Optimizing a nanobody against an HTH hxlR-type domain protein, mutation by mutation

The target is an HTH hxlR-type domain-containing protein from bacteria.

Target sequence: MKFPLPPVQTDAHAERCPVRDVLDCIGDRWSLLTLAALSNGTLRFTRLKHAIGDISARMLAQTLRVLERDGYVLRQVYPTIPPKVEYTLTALGRSLLVKIIPLIEWAGKNHPRIRKARKTYVPPAANPAL

Starting nanobody, numbered straight along the chain: QVKLEESGGGSVQTGGSLRLTCAASGRTSSYMSYGWFRQAPGKEREFVSGISGNGDDTGYADSVKGRFTISRDNAKNTVDLQMNSLKPEDTAIYYCAAHLFPLFIVSEEFYSYWGQGTQVTVSS

Predicted structure:
């Protein structure tokens, strides 16, 4: 028996912080691209790799393991000869994607404004005594 | 601020063919993905076909697989839908849609840009 709810102060901040967990997912382009590809339907590994494009098989396998661990992707094995393995976006994974894709489109629309701000930025005067 | 304009709709007999073209203008990008959606009278709008930003990956609704082909021409900023072996159930208003994400998505809610639609009518 190991499942009483832990007190908040006993959690490692990074391991129990729900905002950080989500930021780690959206900060990893392979995770987001994998979720988006699976939002279109259940896919086998090679079809998923093709849909994403420039991802290595090793990276996709690693990405899928993390997404399955976190409940965003369901891995299904069918007893055929040879066995089929398929990946499906879960309801949880879809609910995350619905929130994130509009953010990415905002970033794309506003990138010229961000670059313009960078060009005109003057850093504060440095004080090397620190 | 991308504008999408569909053309190529019209009337055709069962078994005929039509080619729809979606012309994109404004601040387009080669990373944009496109989808074709359609809405028959009294029905919800549904996904027909999609093409990802680099044009390597395409997708089709089961009802149109093998009959419809999506393609894009980045030099012309166009996306075409070749529709062969048309059936009366293909009768609908066809819409071109686009978003800045590099993969097509079958769910219409993710698309930021929409054309006004073009009518396709397939008679018996």
């Amino acid at each position: 028996m190991k499942f009483p709810l832990p007190p908040v102060q006993t959690d490692a901040h990074a391991e129990r912080c729900p905002v950080r967990d989500v930021l780690d997912c959206i900060g990893d382009r392979w995770s987001l691209l994998t979720l988006a590809a699976l939002s279109n339907g259940t896919l086998r590994f090679t079809r998923l790799k093709h849909a994403i494009g420039d991802i290595s098989a090793r990276m996709l396998a690693q990405t899928l393991r993390v997404l399955e661990r976190d409940g965003y992707v369901l891995r299904q094995v069918y007893p055929t000869i040879p066995p089929k393995v398929e990946y499906t976006l879960t309801a949880l994974g879809r609910s995350l994607l619905v929130k994130i894709i509009p953010l990415i489109e905002w970033a794309g629309k506003n990138h010229p404004r961000i670059r313009k701000a960078r060009k005109t930025y003057v850093p504060p005067a440095a004080n090397p005594a620190l | 601020q991308v504008k999408l304009e569909e053309s190529g709709g019209g009337s055709v007999q069962t078994g005929g063919s039509l080619r729809l073209t979606c012309a994109a203008s404004g601040r387009t990008s080669s990373y944009m993905s496109y989808g074709w959606f359609r809405q028959a009278p009294g029905k919800e709008r549904e996904f027909v076909s999609g093409i990802s930003g680099n044009g390597d990956d395409t997708g089709y609704a089961d009802s149109v697989k093998g009959r419809f082909t999506i393609s894009r021409d980045n030099a012309k900023n166009t996306v075409d839908l070749q529709m062969n072996s048309l059936k009366p159930e293909d009768t609908a208003i066809y819409y071109c849609a686009a978003h800045l994400f590099p993969l097509f998505i079958v769910s219409e809610e993710f698309y930021s840009y929409w054309g006004q639609g073009t009518q396709v009518t397939v008679s018996s």

Every structure and every binding effect described here is a computational prediction, not a measurement.

Trial 1 makes two mutations in CDR3, Leu103Ile and Phe104Leu. In the starting design, Leu103 sits against the target's Leu33 and Ala37, while Phe104 rests on the target's Asn40 and hydrogen-bonds to it through its backbone. The pair is expected to reduce affinity sharply, so the incumbent stays. The variant has no reliable modelled pose, so its contacts can't say why. One possible reason is that leucine loses the aromatic surface Phe104 lays on Asn40.

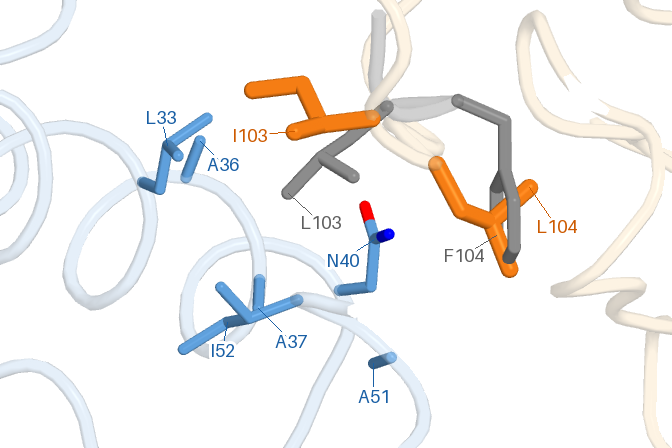
Leu103Ile and Phe104Leu, with the variant laid onto the earlier design's pose, near target residues Leu33, Ala37 and Asn40; old side chains are gray, new ones orange and the target's residues blue. Here and below, any dashes link polar atoms that lie close in one sampled model; the text counts only contacts that most of the models share.

Trial 2 returns to the incumbent and combines Asp56Arg in CDR2 with Ile105Leu and Val106Lys in CDR3. Asp56 has no lasting contact with the target, and Ile105 only grazes Ser39, Asn40 and Ile101. Val106 lies on Asn40 and gives it a backbone hydrogen bond. Predicted affinity falls steeply, and the incumbent is kept. Again the model can't place the variant with confidence, so the contacts leave the drop unexplained.

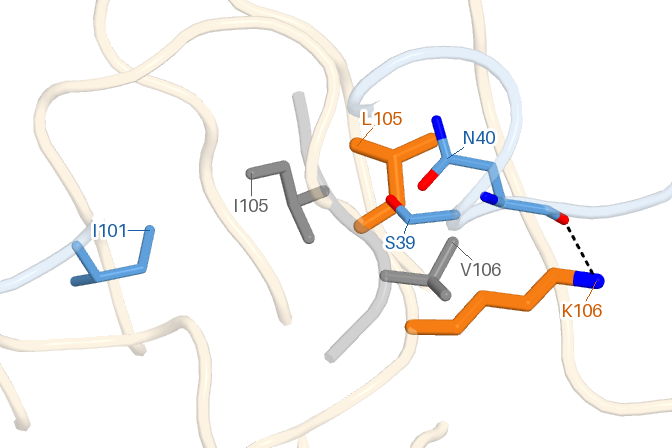
Ile105Leu and Val106Lys, with target residues Ser39, Asn40 and Ile101.

Trial 3 tests Asp56Gly, Leu103Phe and Ser107Thr. Asp56 is still idle, Leu103 covers the target's Leu33 and Ala37, and Ser107 lightly brushes the target's Arg94. This trio, too, is expected to cut affinity severely, and it is dropped. No dependable pose comes with it. Phenylalanine is bulkier than leucine, so crowding at position 103 is a fair guess, but the other two mutations can't be ruled out.

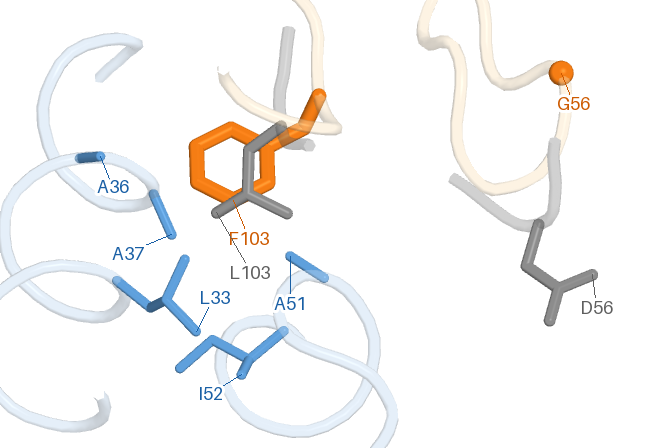
Leu103Phe and Asp56Gly, with target residues Leu33, Ala36, Ala37, Ala51 and Ile52.

Trial 4 brings Phe101Trp, Val106Glu and Phe110Arg. Phe101 nestles among the target's Leu32, Leu33, Ala36 and Ile104, and Phe110 covers Val98 and Ile101. Val106 has its usual contacts with Asn40. A large loss of affinity is predicted, and the incumbent survives. The pose is too uncertain to read contacts from. Putting a charged arginine where Phe110 met two nonpolar residues probably hurts, though the trial doesn't separate it from its companions.

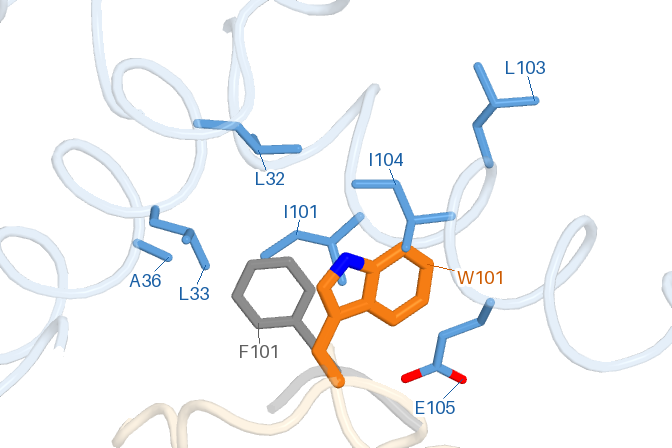
Phe101Trp, with the variant laid onto the earlier design's pose, near target residues Leu32, Leu33, Ala36 and Ile104.

Trial 5 consists of Phe104Tyr, Phe110Tyr and Tyr113Ser. The two phenylalanines touch Asn40 and the Val98/Ile101 patch respectively, while Tyr113 leans on the target's Lys109. The three together are expected to reduce affinity by a wide margin, so nothing is carried forward. The model offers no trustworthy placement. Tyrosine adds a polar hydroxyl, which may sit poorly against Val98 and Ile101.

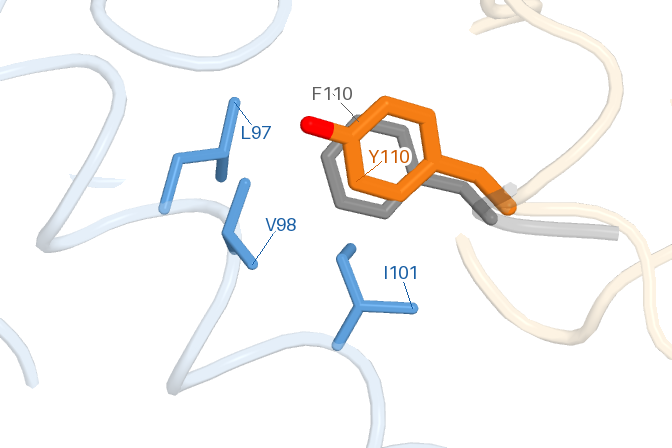
Phe110Tyr, with target residues Leu97, Val98 and Ile101.

Trial 6 pairs Asp56Arg and Val106Lys, both seen in trial 2, with Leu100Tyr in place of Ile105Leu. Leu100 rests on the target's Gly108 and Lys109; the other two old residues are as described before. This time the change is expected to enhance affinity, and the variant becomes the incumbent. Tyr100 keeps Leu100's neighbors, adds Glu105, and hydrogen-bonds to Glu105 through its backbone. Arg56 forms a salt bridge with the target's Asp54 and a backbone hydrogen bond to His50, while Lys106 retains both contacts with Asn40. The new opposite-charge pair at Arg56 may help, but trial 2 shows that Arg56 and Lys106 aren't enough in every combination.

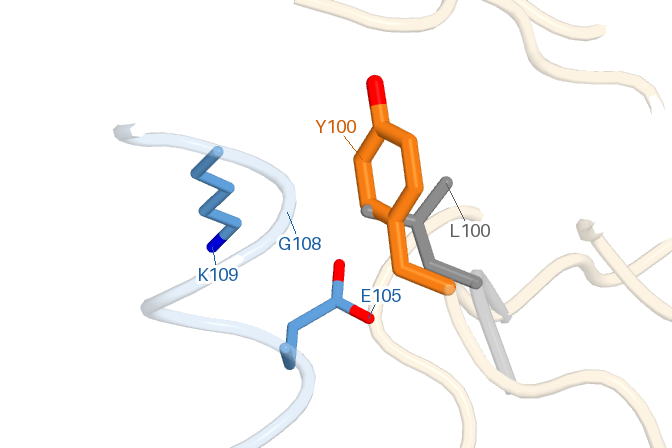
Leu100Tyr, with target residues Glu105, Gly108 and Lys109.

Trial 7 applies Pro102Phe, Phe110His and Ser112Val to the new incumbent. Pro102 just reaches Leu33, Phe110 covers Val98 and Ile101, and Ser112 lies against Glu105. Affinity is predicted to drop heavily, and the incumbent holds. Phe102 finds no stable partner, His110 keeps Ile101 but loses Val98, and Val112 touches both Glu105 and Lys109. Arg56 also settles on the target's Gly53. Histidine is more polar than phenylalanine, which likely suits the nonpolar patch less well.

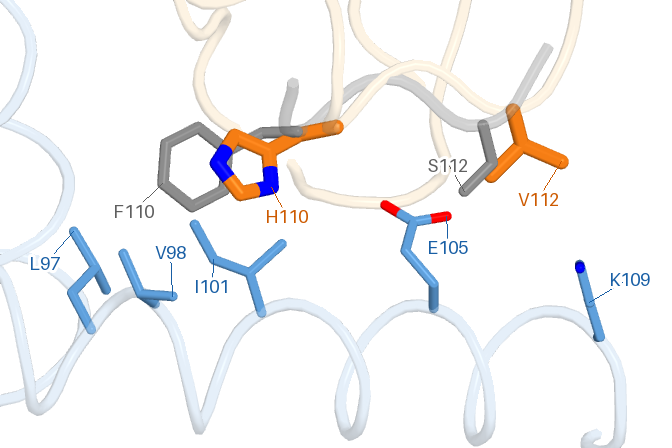
Phe110His and Ser112Val, with target residues Val98, Ile101, Glu105 and Lys109.

Trial 8 introduces Tyr100Glu, Leu103Phe and Glu109Leu. Tyr100 contacts Glu105, Gly108 and Lys109, Leu103 covers Leu33 and Ala37, and Glu109 has no settled contact. The result is another large predicted loss, and the mutations are discarded. The pose can't be trusted. Glu100 would bring a negative charge near the target's negative Glu105, a plausible source of repulsion.

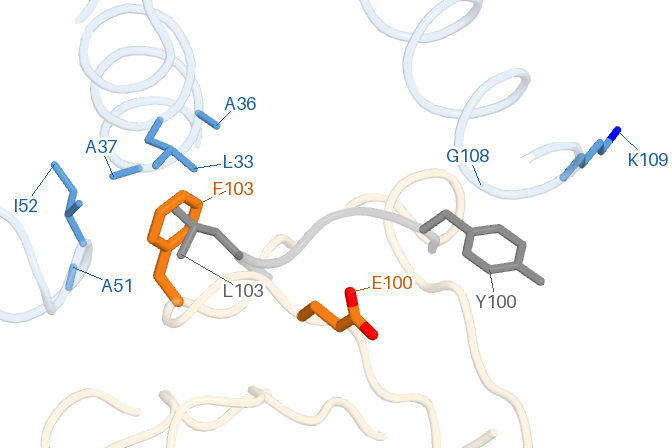
Leu103Phe and Tyr100Glu, with target residues Leu33, Ala37, Gly108 and Lys109.

Trial 9 places two arginines, Phe101Arg and Ser112Arg. Phe101 occupies the space by Leu33, Ala36 and Ile104, and Ser112 touches Glu105. Much weaker binding is expected, leaving the incumbent in place. Although Arg112 could in principle pair with Glu105, no confident pose shows it doing so. Arg101 would set a charge among nonpolar residues, which probably costs more than it gains.

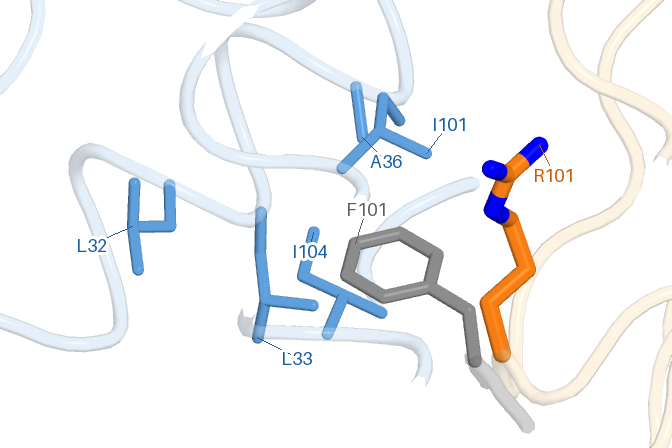
Phe101Arg, with target residues Leu33, Ala36 and Ile104.

Trial 10 combines Ser33Gly in CDR1 with Tyr100Trp and Ile105Leu. Ser33 doesn't steadily touch the target, Tyr100 has the Glu105, Gly108 and Lys109 contacts, and Ile105 meets Ile101. The combination is expected to enhance affinity and is the new incumbent. Trp100 now covers Ile104 and Gly108, giving up the backbone hydrogen bond to Glu105, and Leu105 moves to Ala36. Elsewhere, Glu109 gains a salt bridge with Arg94 and Phe110 reaches Ser39, while Phe101 lets go of Leu33. Tryptophan's larger nonpolar surface against Ile104 is a likely contributor, but the three mutations aren't separated.

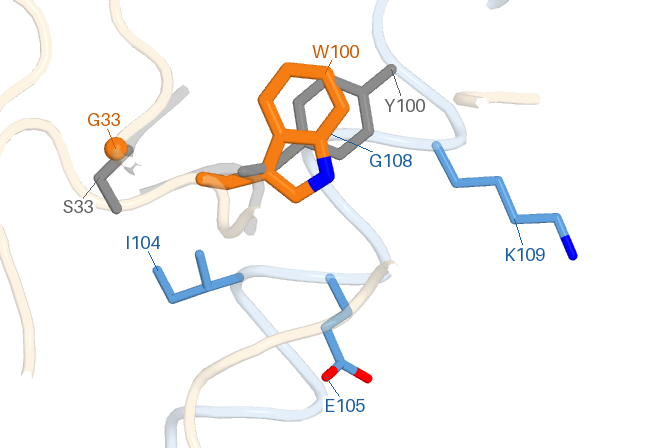
Tyr100Trp and Ser33Gly, with target residues Ile104, Glu105, Gly108 and Lys109.

Trial 11 swaps in Arg56Trp, Leu105Ser and Glu109Tyr. By now Arg56 only skims His50; Leu105 covers Ala36, and Glu109 holds its salt bridge with Arg94. The set is expected to reduce affinity drastically, and the incumbent remains. None of the three new residues keeps a steady contact, and the whole binder shifts on the target. Losing both the nonpolar contact at 105 and the charge pair at 109 fits that outcome.

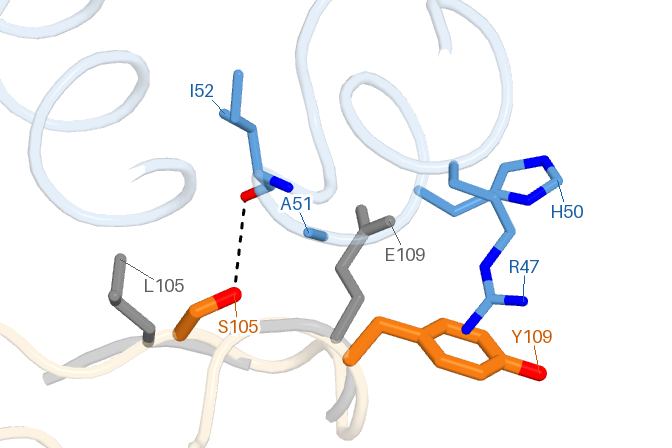
Glu109Tyr and Leu105Ser, with the old binder laid onto the new pose, near target residues Arg47, His50, Ala51 and Ile52.

Trial 12 changes two neighbors, Lys106Arg and Ser107Arg. Lys106 packs against Asn40 and hydrogen-bonds to it through its backbone, and Ser107 lies at the edge of Arg94. Predicted affinity plunges, so both are left behind. Arg106 loses Asn40 altogether, Arg107 touches Ser39 only weakly, and the Glu109–Arg94 salt bridge disappears. An added positive charge close to the target's Arg94 may be unwelcome.

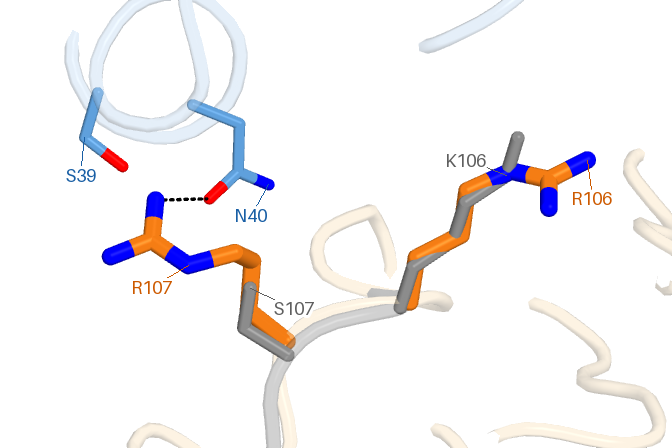
Lys106Arg and Ser107Arg, with the old binder laid onto the new pose, near target residues Ser39 and Asn40.

Trial 13 carries Pro102Asp, Phe104His and Phe110Glu. Pro102 lies on Leu33, Phe104 offers its backbone hydrogen bond to Asn40, and Phe110 covers Ser39, Leu97 and Ile101. Affinity is expected to suffer a major loss, and the incumbent stands. His104 actually gains contacts with Asn40, including a second hydrogen bond, and Leu103 picks up Ala51. Asp102 merely brushes Ala51. Glu110 hydrogen-bonds to Ser39 but drops Leu97, and the salt bridges Asp57–Arg47 and Glu109–Arg94 both vanish. A charged residue beside Leu97 and Ile101 is a likely part of the problem.

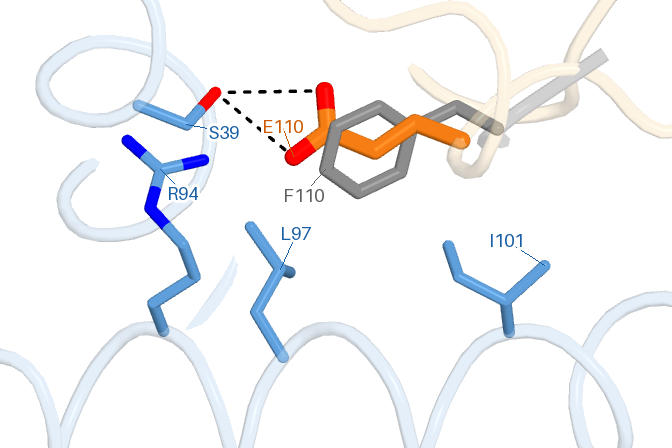
Phe110Glu, with target residues Ser39, Arg94, Leu97 and Ile101.

Trial 14 tries Phe101Gln and Ser107Ala. Phe101 packs against Ala36, Leu97 and Ile104, and Ser107 has its faint touch on Arg94. Affinity is expected to stay about the same, so the incumbent isn't replaced. Gln101 contacts Ile101 and Ile104, and Ala107 touches nothing steadily. Trp100 recovers a backbone hydrogen bond to Glu105, and the Lys106 side chain hydrogen-bonds to Asn40's backbone. Against that, Glu109 loses Arg94 and Phe110 loses Ser39. Gains and losses may roughly cancel.

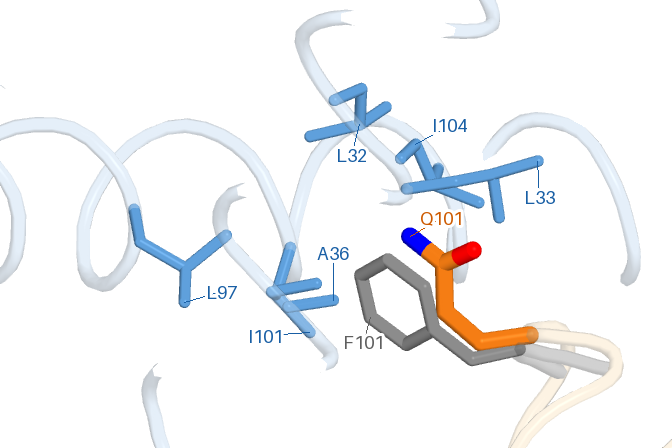
Phe101Gln, with target residues Ala36, Leu97, Ile101 and Ile104.

Trial 15 joins Gly53Ser in CDR2 with Phe110Leu. The binder's Gly53 has no steady contact, while Phe110 covers Ser39, Leu97 and Ile101. The pair is expected to enhance affinity, and it replaces the incumbent. Leu110 sits on Leu97, Val98 and Ile101, Ser107 hydrogen-bonds to Arg94, and Glu109 adds contact with Val98. There are costs: Asp57 loses its salt bridge with Arg47, and the binder's Arg27 comes near the like-charged Arg115. Leu110 stays nonpolar against a nonpolar patch, which probably helps; Ser53 still touches nothing steadily.

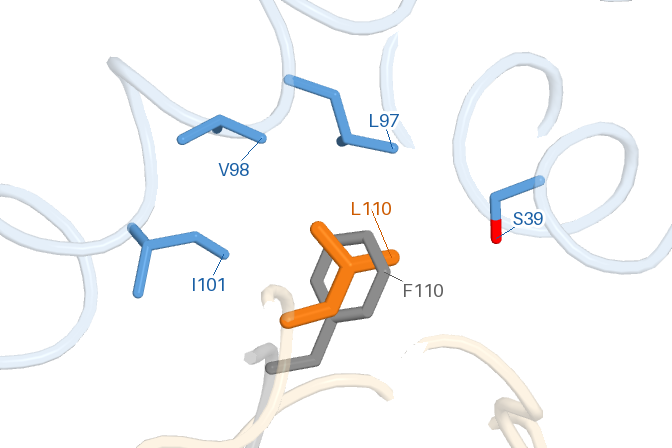
Phe110Leu, with target residues Ser39, Leu97, Val98 and Ile101.

The trial 15 variant is the overall best, with far stronger predicted binding than the starting design.

Final sequence: QVKLEESGGGSVQTGGSLRLTCAASGRTSSYMGYGWFRQAPGKEREFVSGISSNGRDTGYADSVKGRFTISRDNAKNTVDLQMNSLKPEDTAIYYCAAHWFPLFLKSEELYSYWGQGTQVTVSS

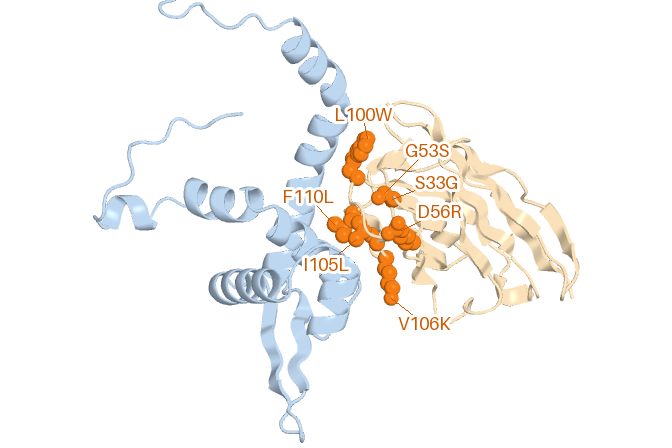
The whole final complex, with the target in pale blue, the binder in pale orange, and side chains that differ from the start shown as orange spheres.

What this target wants, according to the predictions, is a mostly nonpolar CDR3 with a few well-placed polar contacts. Most mutations were tested in company, so these lessons are tendencies. Position 110 favors leucine against Leu97, Val98 and Ile101; arginine, tyrosine, histidine and glutamate all appear in losing sets. Position 100 favors a large aromatic, with tryptophan in the final design, and glutamate looks risky. Leucine suits position 103, where isoleucine and phenylalanine fared badly in combination, and leucine at 105 works in the final context though not in trial 2.

Phenylalanine at 101 and 104 remains the safe choice, but 101 has some latitude, since glutamine came out level beside Ser107Ala. Keep proline at 102. At 106, lysine serves well next to Asn40, while glutamate and arginine occur only in losing sets. Glutamate at 109 can pair with Arg94, a useful contact but perhaps not an essential one, as trial 14 holds level without it. Serine at 112 suits Glu105 better than the valine or arginine sets did. Above all, the predictions favor avoiding charge against the nonpolar patch and extra positive charge near Arg94.